The surface covered on this target, endoribonuclease L-PSP from Burkholderia, is mostly helical and bordered by loops, with nonpolar patches lying among charged side chains. The design is a 67-residue minibinder with three helices. All structures and binding effects here are computed estimates that only experiments could confirm.

Target sequence: MIIFVEIADGGRDGHSSIGRRETRGAGAAGVNDTCANRRSSSVRRLPDPAHGSGLSQSFLRPLAAGPAKVQSMSTEIKRLQTGARMSQVVIANGFVHLAGQVPDTAGAPIAVQATEILTRIDALLASAGVDKTRVLTANVWLSDAAHFDAFNAVWDAWVPAGHAPTRACVQALLMKPGLDVEIAVTALA

Starting design: DYYDRLSPQARRAVDFMVSAYRTWRANGEDDDARRLRASIKRKARRAKRNGDDVGYLIYRAALEDID

Here is the predicted structure of the unmutated complex.
Amino acid sequence: MIIFVEIADGGRDGHSSIGRRETRGAGAAGVNDTCANRRSSSVRRLPDPAHGSGLSQSFLRPLAAGPAKVQSMSTEIKRLQTGARMSQVVIANGFVHLAGQVPDTAGAPIAVQATEILTRIDALLASAGVDKTRVLTANVWLSDAAHFDAFNAVWDAWVPAGHAPTRACVQALLMKPGLDVEIAVTALA
Amino acid sequence: DYYDRLSPQARRAVDFMVSAYRTWRANGEDDDARRLRASIKRKARRAKRNGDDVGYLIYRAALEDID
Repeated sequence: MIIFVEIADGGRDGHSSIGRRETRGAGAAGVNDTCANRRSSSVRRLPDPAHGSGLSQSFLRPLAAGPAKVQSMSTEIKRLQTGARMSQVVIANGFVHLAGQVPDTAGAPIAVQATEILTRIDALLASAGVDKTRVLTANVWLSDAAHFDAFNAVWDAWVPAGHAPTRACVQALLMKPGLDVEIAVTALA
Repeated sequence: DYYDRLSPQARRAVDFMVSAYRTWRANGEDDDARRLRASIKRKARRAKRNGDDVGYLIYRAALEDID
């Protein structure tokens, strides 16, 4: 039986199955992790979209003469936890790409394997300065379709309400015996 | 101690781990809880070896809570 994980916002006593003193107060409820830039940093644009009743006067404005910040973002690549074969995190063009994560404990039940991966994904996102509310896409590989419901119980507990990413979940053999799940995510920086 | 040094984003990672562990313990899934705790310990050692300071603090904060 897969047990749904209750997430205690703010870490307060009285919510979780064990409760913590209010010392964890906060987690601040992901309230402001999506601070948008005050300008549309992703200048767009296809020039024709505002057709409605003819050209919008907004199309007649000069292009945003943004400061040099737009220029520096287009060429920088940051890598975290880089080994000889791969990096765990690559940050470029406003995206955070995570390497595919596999479980620590081969042969463990799927709920344990999924939790091990999702905890590591959380840590990698945090190292990049974001969290799971910023995840745009997830790819999930399951070794056996029979794992689907038990995996989803863990996944659904992890996904922040209102911030579910796009997801592909498919069956595939993984590269080591006893690994039953792998997850790769991309997030917005 | 470790928890208080974390960003809000990193604290959410701790909260997910601790919640998963405590839910399994409360429901009598002691083997799963033990496996998760052992995994967190391994992740902390790996993070220390690899200079992953943020990951290390996250895993240590979780261990302080559940131990």

Each mutant carries one replacement in the binder and is compared with the working design, the best up to that point, which is initially the starting design.

## Mutant 1: D65Q

For the D65Q mutant, predicted affinity holds about steady. D65, in the third helix, forms a salt bridge with the target's R24, while neutral glutamine finds no lasting partner. The binder shifts, and its D15 also loses a salt bridge to R24. These charge pairs appear to contribute little, and the working design is unchanged.

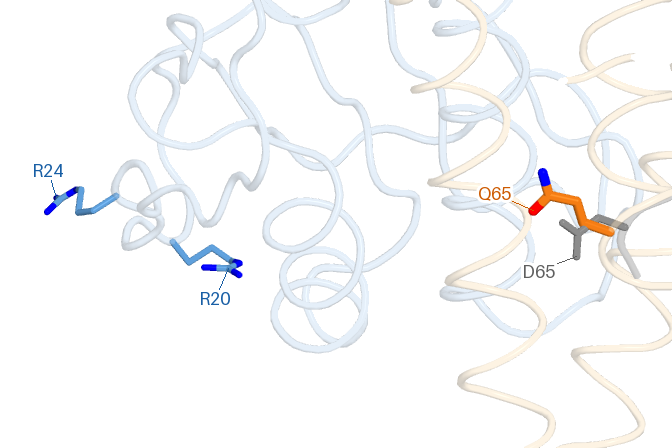
D65Q near the target's R20 and R24, with the old side chain gray, the new one orange and target residues blue. Each close-up shows one of several predicted models, with close polar atoms joined by dashes; the text goes by what most predictions agree on, which may be fewer bonds.

## Mutant 2: T23L

T23L is predicted to make the binder far less potent at binding the target. The first-helix threonine only grazes the target's F4, whereas leucine rests against it. The binder moves, bringing D65 against the target's R24 but breaking the D15 bridge. The added hydrophobic contact does not explain such a loss. T23 stays.

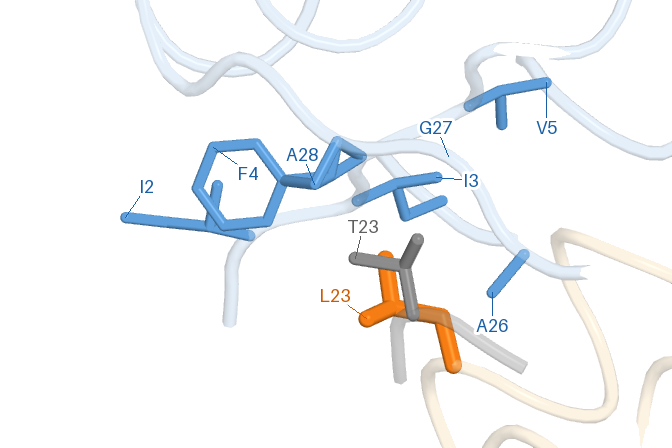
T23L beside the target's I3, F4 and V5.

## Mutant 3: Q9N

The Q9N form is modelled to grip the target much less tightly. In the first helix, Q9 lies against the target's V130 and D131. Asparagine, one methylene shorter, touches only D131, and the binder shifts and loses the D15 bridge. Reach toward this target loop may matter more than the amide alone, so Q9 remains.

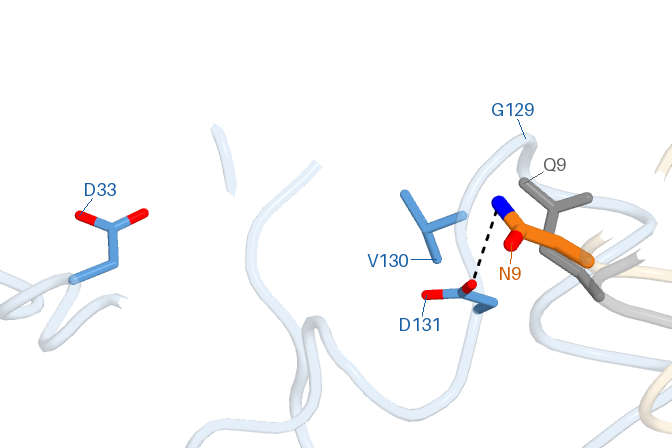
Q9N at the target's G129, V130 and D131.

## Mutant 4: A13K

Were the binder to take on A13K, the predicted result would be a large loss of binding. A13, in the first helix, sits against the target's D122. Lysine might seem a natural partner for that acid, but the mutant cannot be placed reliably on the target. There is probably too little room for a long side chain, and alanine is retained.

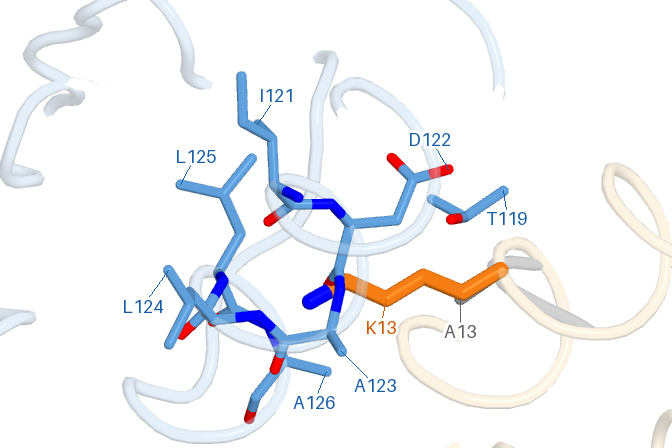
A13K laid onto the earlier design's pose, near the target's T119, D122 and A123.

## Mutant 5: D52K

D52K weakens predicted binding sharply. D52, in the loop before the third helix, touches and hydrogen-bonds to the target's Q81. With lysine, no dependable binding arrangement emerges. Losing a short hydrogen-bond acceptor and placing positive charge near the target's R120 could both contribute. The replacement is dropped.

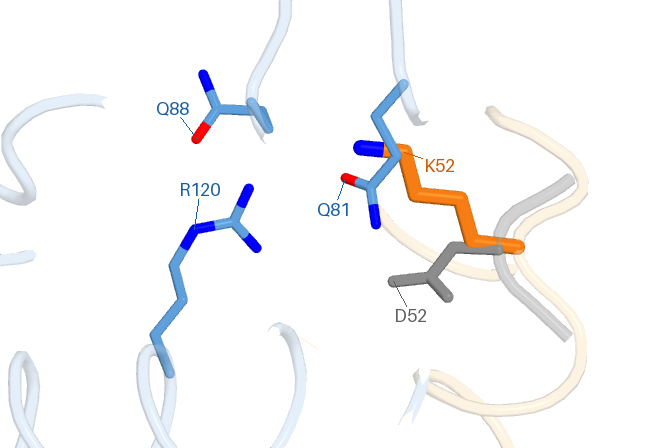
D52K laid onto the earlier design's pose, with the target's Q81, Q88 and R120.

## Mutant 6: R22Y

For the R22Y mutant, computed affinity declines. This first-helix arginine only brushes the target's S17, I18 and R20, and tyrosine makes no consistent contact. The binder repositions and again loses the D15 bridge, but such slight direct contacts leave the cause unclear. R22 stays.

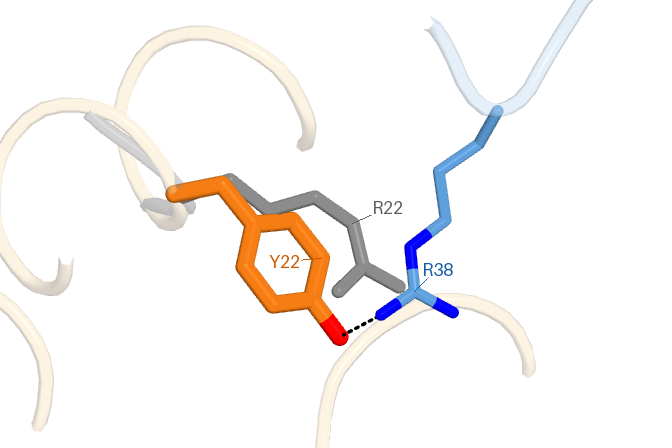
R22Y near the target's R38, with the old binder laid onto the new pose.

## Mutant 7: Y3R

Y3R is expected to leave the binder far less potent than the working design. Y3, ahead of the first helix, lies against the target's R24. Arginine holds no contact, the binder shifts, and the D15 bridge disappears. An aromatic ring can stack with arginine where another positive charge would be repelled, which may account for the loss. Y3 is kept.

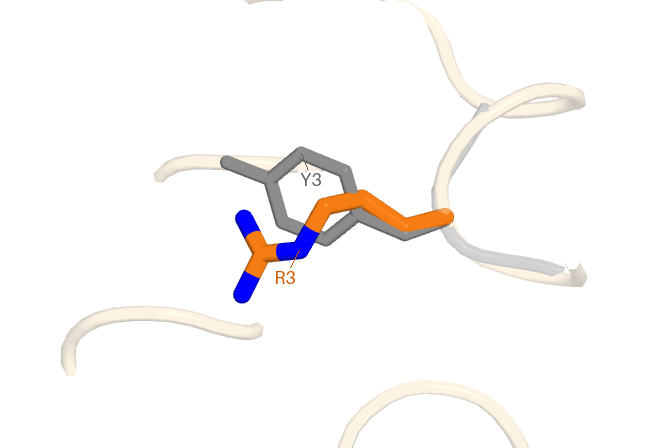
Y3R with the old binder laid onto the new pose, and no target residue close enough to draw.

## Mutant 8: W24N

The W24N form has a much weaker predicted grip. The first-helix tryptophan covers the target's A111, V112 and T115, a largely nonpolar patch of helix. Small, polar asparagine cannot offer a comparable surface, which probably explains why the mutant has no credible placement on the target. W24 remains.

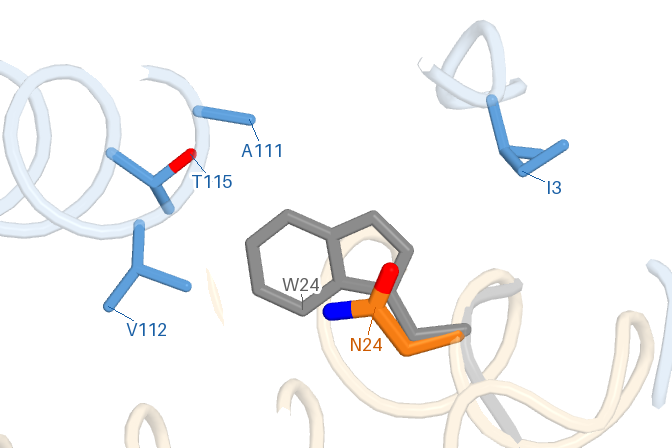
W24N laid onto the earlier design's pose, facing the target's A111, V112 and T115.

## Mutant 9: R35L

With R35L, the expected result is an improvement in binding. R35, in the second helix, presses against the target's P109 and V112. Leucine only skims these residues, along with T105, A108 and E116, so closer packing is not the explanation. Removing a charge from beside nonpolar groups may help. The binder shifts and loses the D15 bridge here too, so that bridge is evidently dispensable. R35L enters the working design.

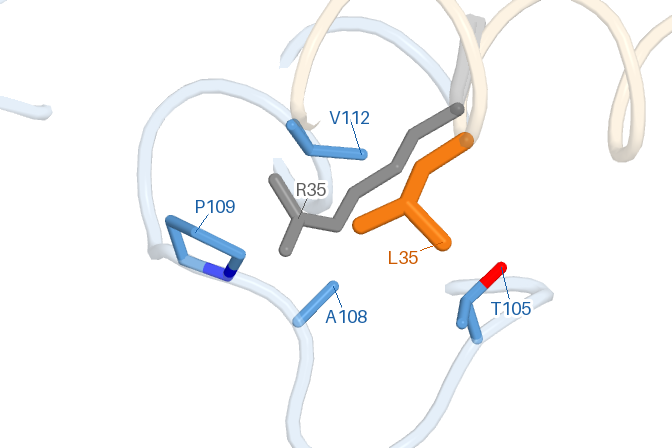
R35L beside the target's T105, A108, P109 and V112.

## Mutant 10: D65Q

D65Q, now added to R35L, leaves predicted binding essentially as it is. In this working design, D65 pairs with the target's R12 instead of R24. Glutamine again has no stable contact, and the binder shifts. A salt bridge that changes partners and can be removed in either setting is probably peripheral. The replacement is not adopted.

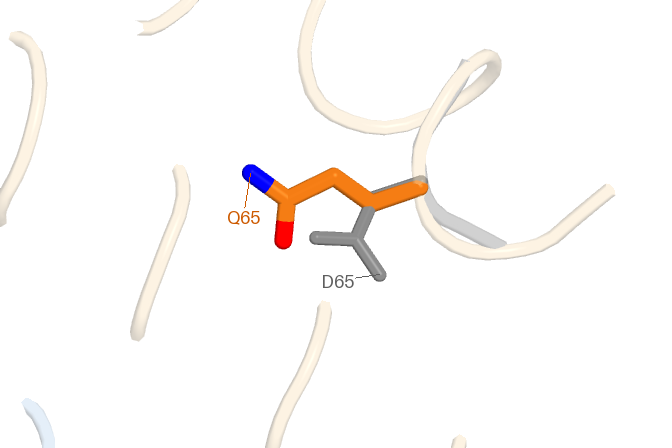
D65Q with the old binder laid onto the new pose, and no target residue within drawing range.

## Mutant 11: N27Q

For the N27Q mutant, modelled affinity is about the same. N27, late in the first helix, has no persistent target contact, and the longer glutamine just reaches the target's I3 and R24. As the binder adjusts, its R12 settles against the target's D131, while its K43 nears the like-charged R120. These changes may be minor or may cancel. N27 stays.

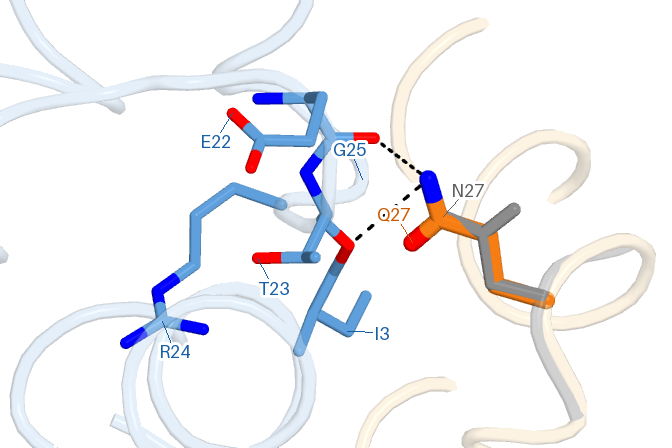
N27Q near the target's I3 and R24, with the old binder laid onto the new pose.

## Mutant 12: I58E

I58E is predicted to render the binder far less potent. I58, in the third helix, rests on the target's A123, and with glutamate the binder has no trustworthy position. An alanine methyl group offers nothing to compensate for burying a carboxylate, so this spot likely needs a nonpolar partner. I58 is retained.

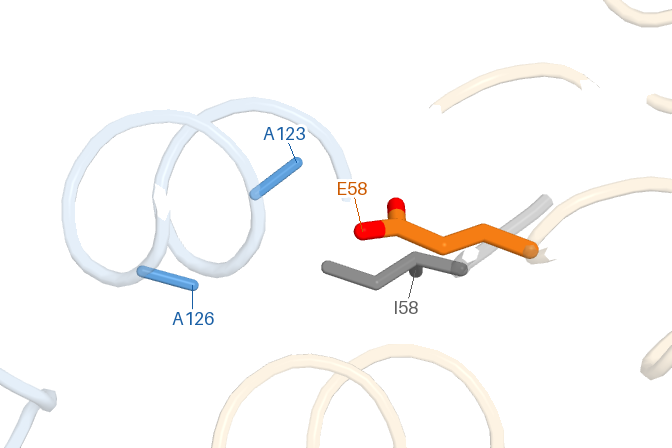
I58E opposite the target's A123 and A126.

## Mutant 13: K43H

The K43H form is computed to hold the target less tightly. From the second helix, K43 touches the target's D104, T119 and R120, forming a salt bridge to D104 and a hydrogen bond to the E116 backbone. Histidine still touches D104 and R120 and hydrogen-bonds to R120, but gives up the rest. The binder also shifts, taking Q9 off the target's V130. Lysine's reach and charge seem better suited here, and it stays.

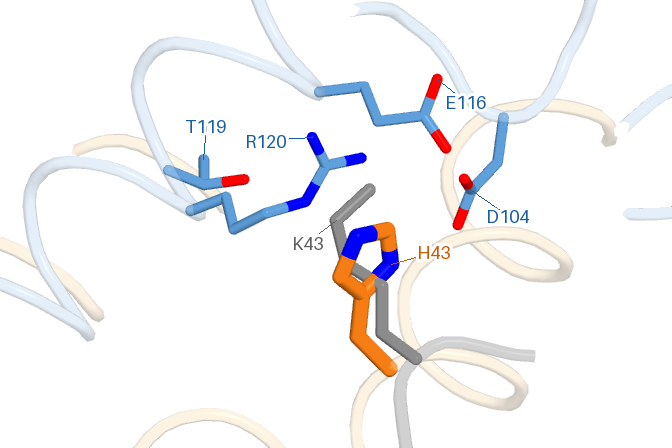
K43H among the target's D104, E116, T119 and R120.

## Mutant 14: M17P

Were the binder to take on M17P, predicted binding would improve. Both methionine and proline at this first-helix position lie against the target's T119. The binder resettles, so that D52 gains a hydrogen bond to the target's S127 and K43 trades packing against D104 for packing against E116. The benefit may come from this reseating, though proline usually disrupts helices and is no general recipe. M17P joins R35L in the working design.

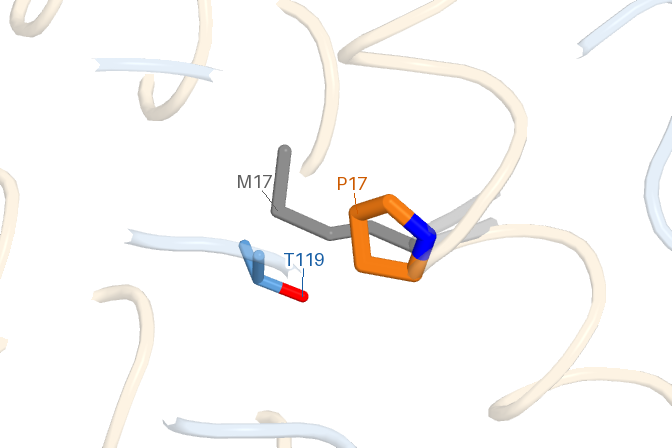
M17P at the target's T119, with the old binder laid onto the new pose.

## Mutant 15: A20I

A20I has little effect on computed binding. In the first helix, A20 hardly meets the target's T115, while isoleucine makes firm contact. The binder moves and K43 regains packing against the target's D104, but W24 comes off T115 and D52 loses its bond to S127. The extra bulk seems to exchange one set of contacts for another, and A20 remains.

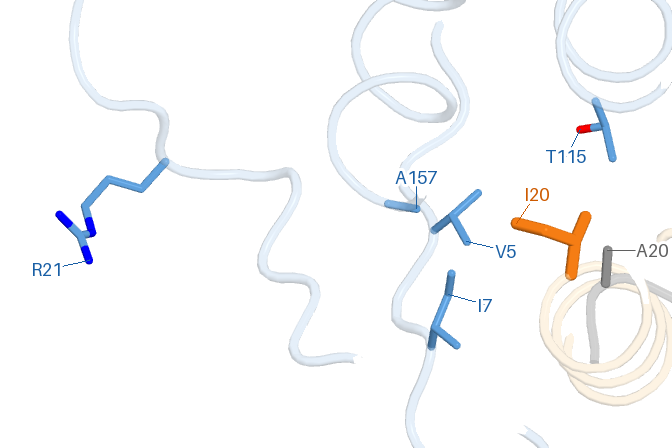
A20I near the target's T115 and A157.

## Mutant 16: G55A

For the G55A mutant, predicted affinity is roughly unchanged. Glycine and alanine at this third-helix position both make only glancing contact with the target's A123 and S127. With a shift of the binder, K43 approaches the target's positive R120 and R46 loses its salt bridge to D104. The methyl group is tolerated without clear benefit, so G55 stays.

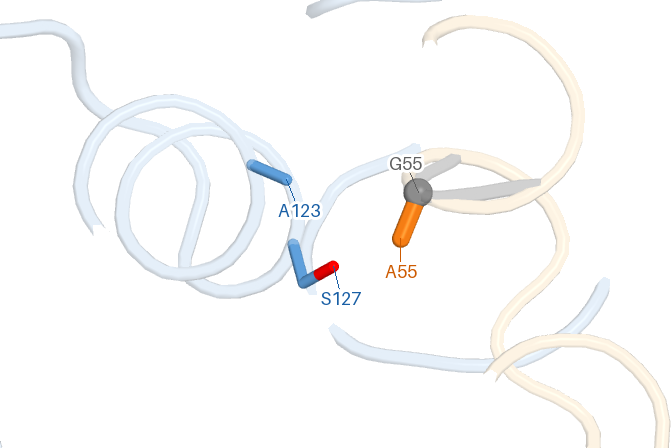
G55A by the target's A123 and S127, with the old binder laid onto the new pose.

## The resulting design

The best design carries R35L and M17P. It is predicted to bind far better than the starting design, and its interface is modelled with confidence.

Final sequence: DYYDRLSPQARRAVDFPVSAYRTWRANGEDDDARLLRASIKRKARRAKRNGDDVGYLIYRAALEDID

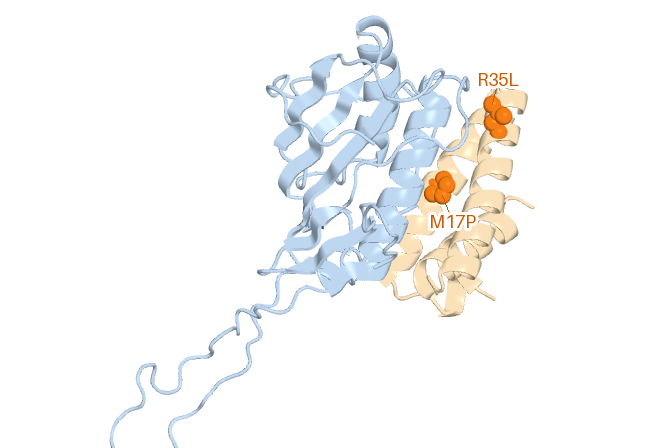
The whole final complex, with the target pale blue, the binder pale orange and side chains that differ from the start as orange spheres.

## What the target wants

The predictions favor nonpolar cover along the target helix from A111 to S127. On the binder, that means a large hydrophobic side chain at 24 over the target's A111, V112 and T115, a small one at 13 against D122, and a nonpolar one at 58 against A123. Leucine is preferred to arginine at 35, and proline to methionine at 17. The binder's F16, L36, V54 and Y59 extend this cover, though no mutant tests them.

Around it, the favored polar groups are a long, positive side chain at 43 for the target's D104 and E116 backbone, aspartate at 52 for Q81 and S127, and glutamine at 9 reaching toward D131. The binder's Y3, R22 and T23 are also worth keeping, although they make no firm contact in the final model.

The predictions argue against lysine at 13 or 52, an acid at 58, a small polar residue at 24, and shorter side chains at 9 or 43. They show little reward for added bulk at 20, 27 or 55, or for preserving the outlying salt bridges of the binder's D15 and D65.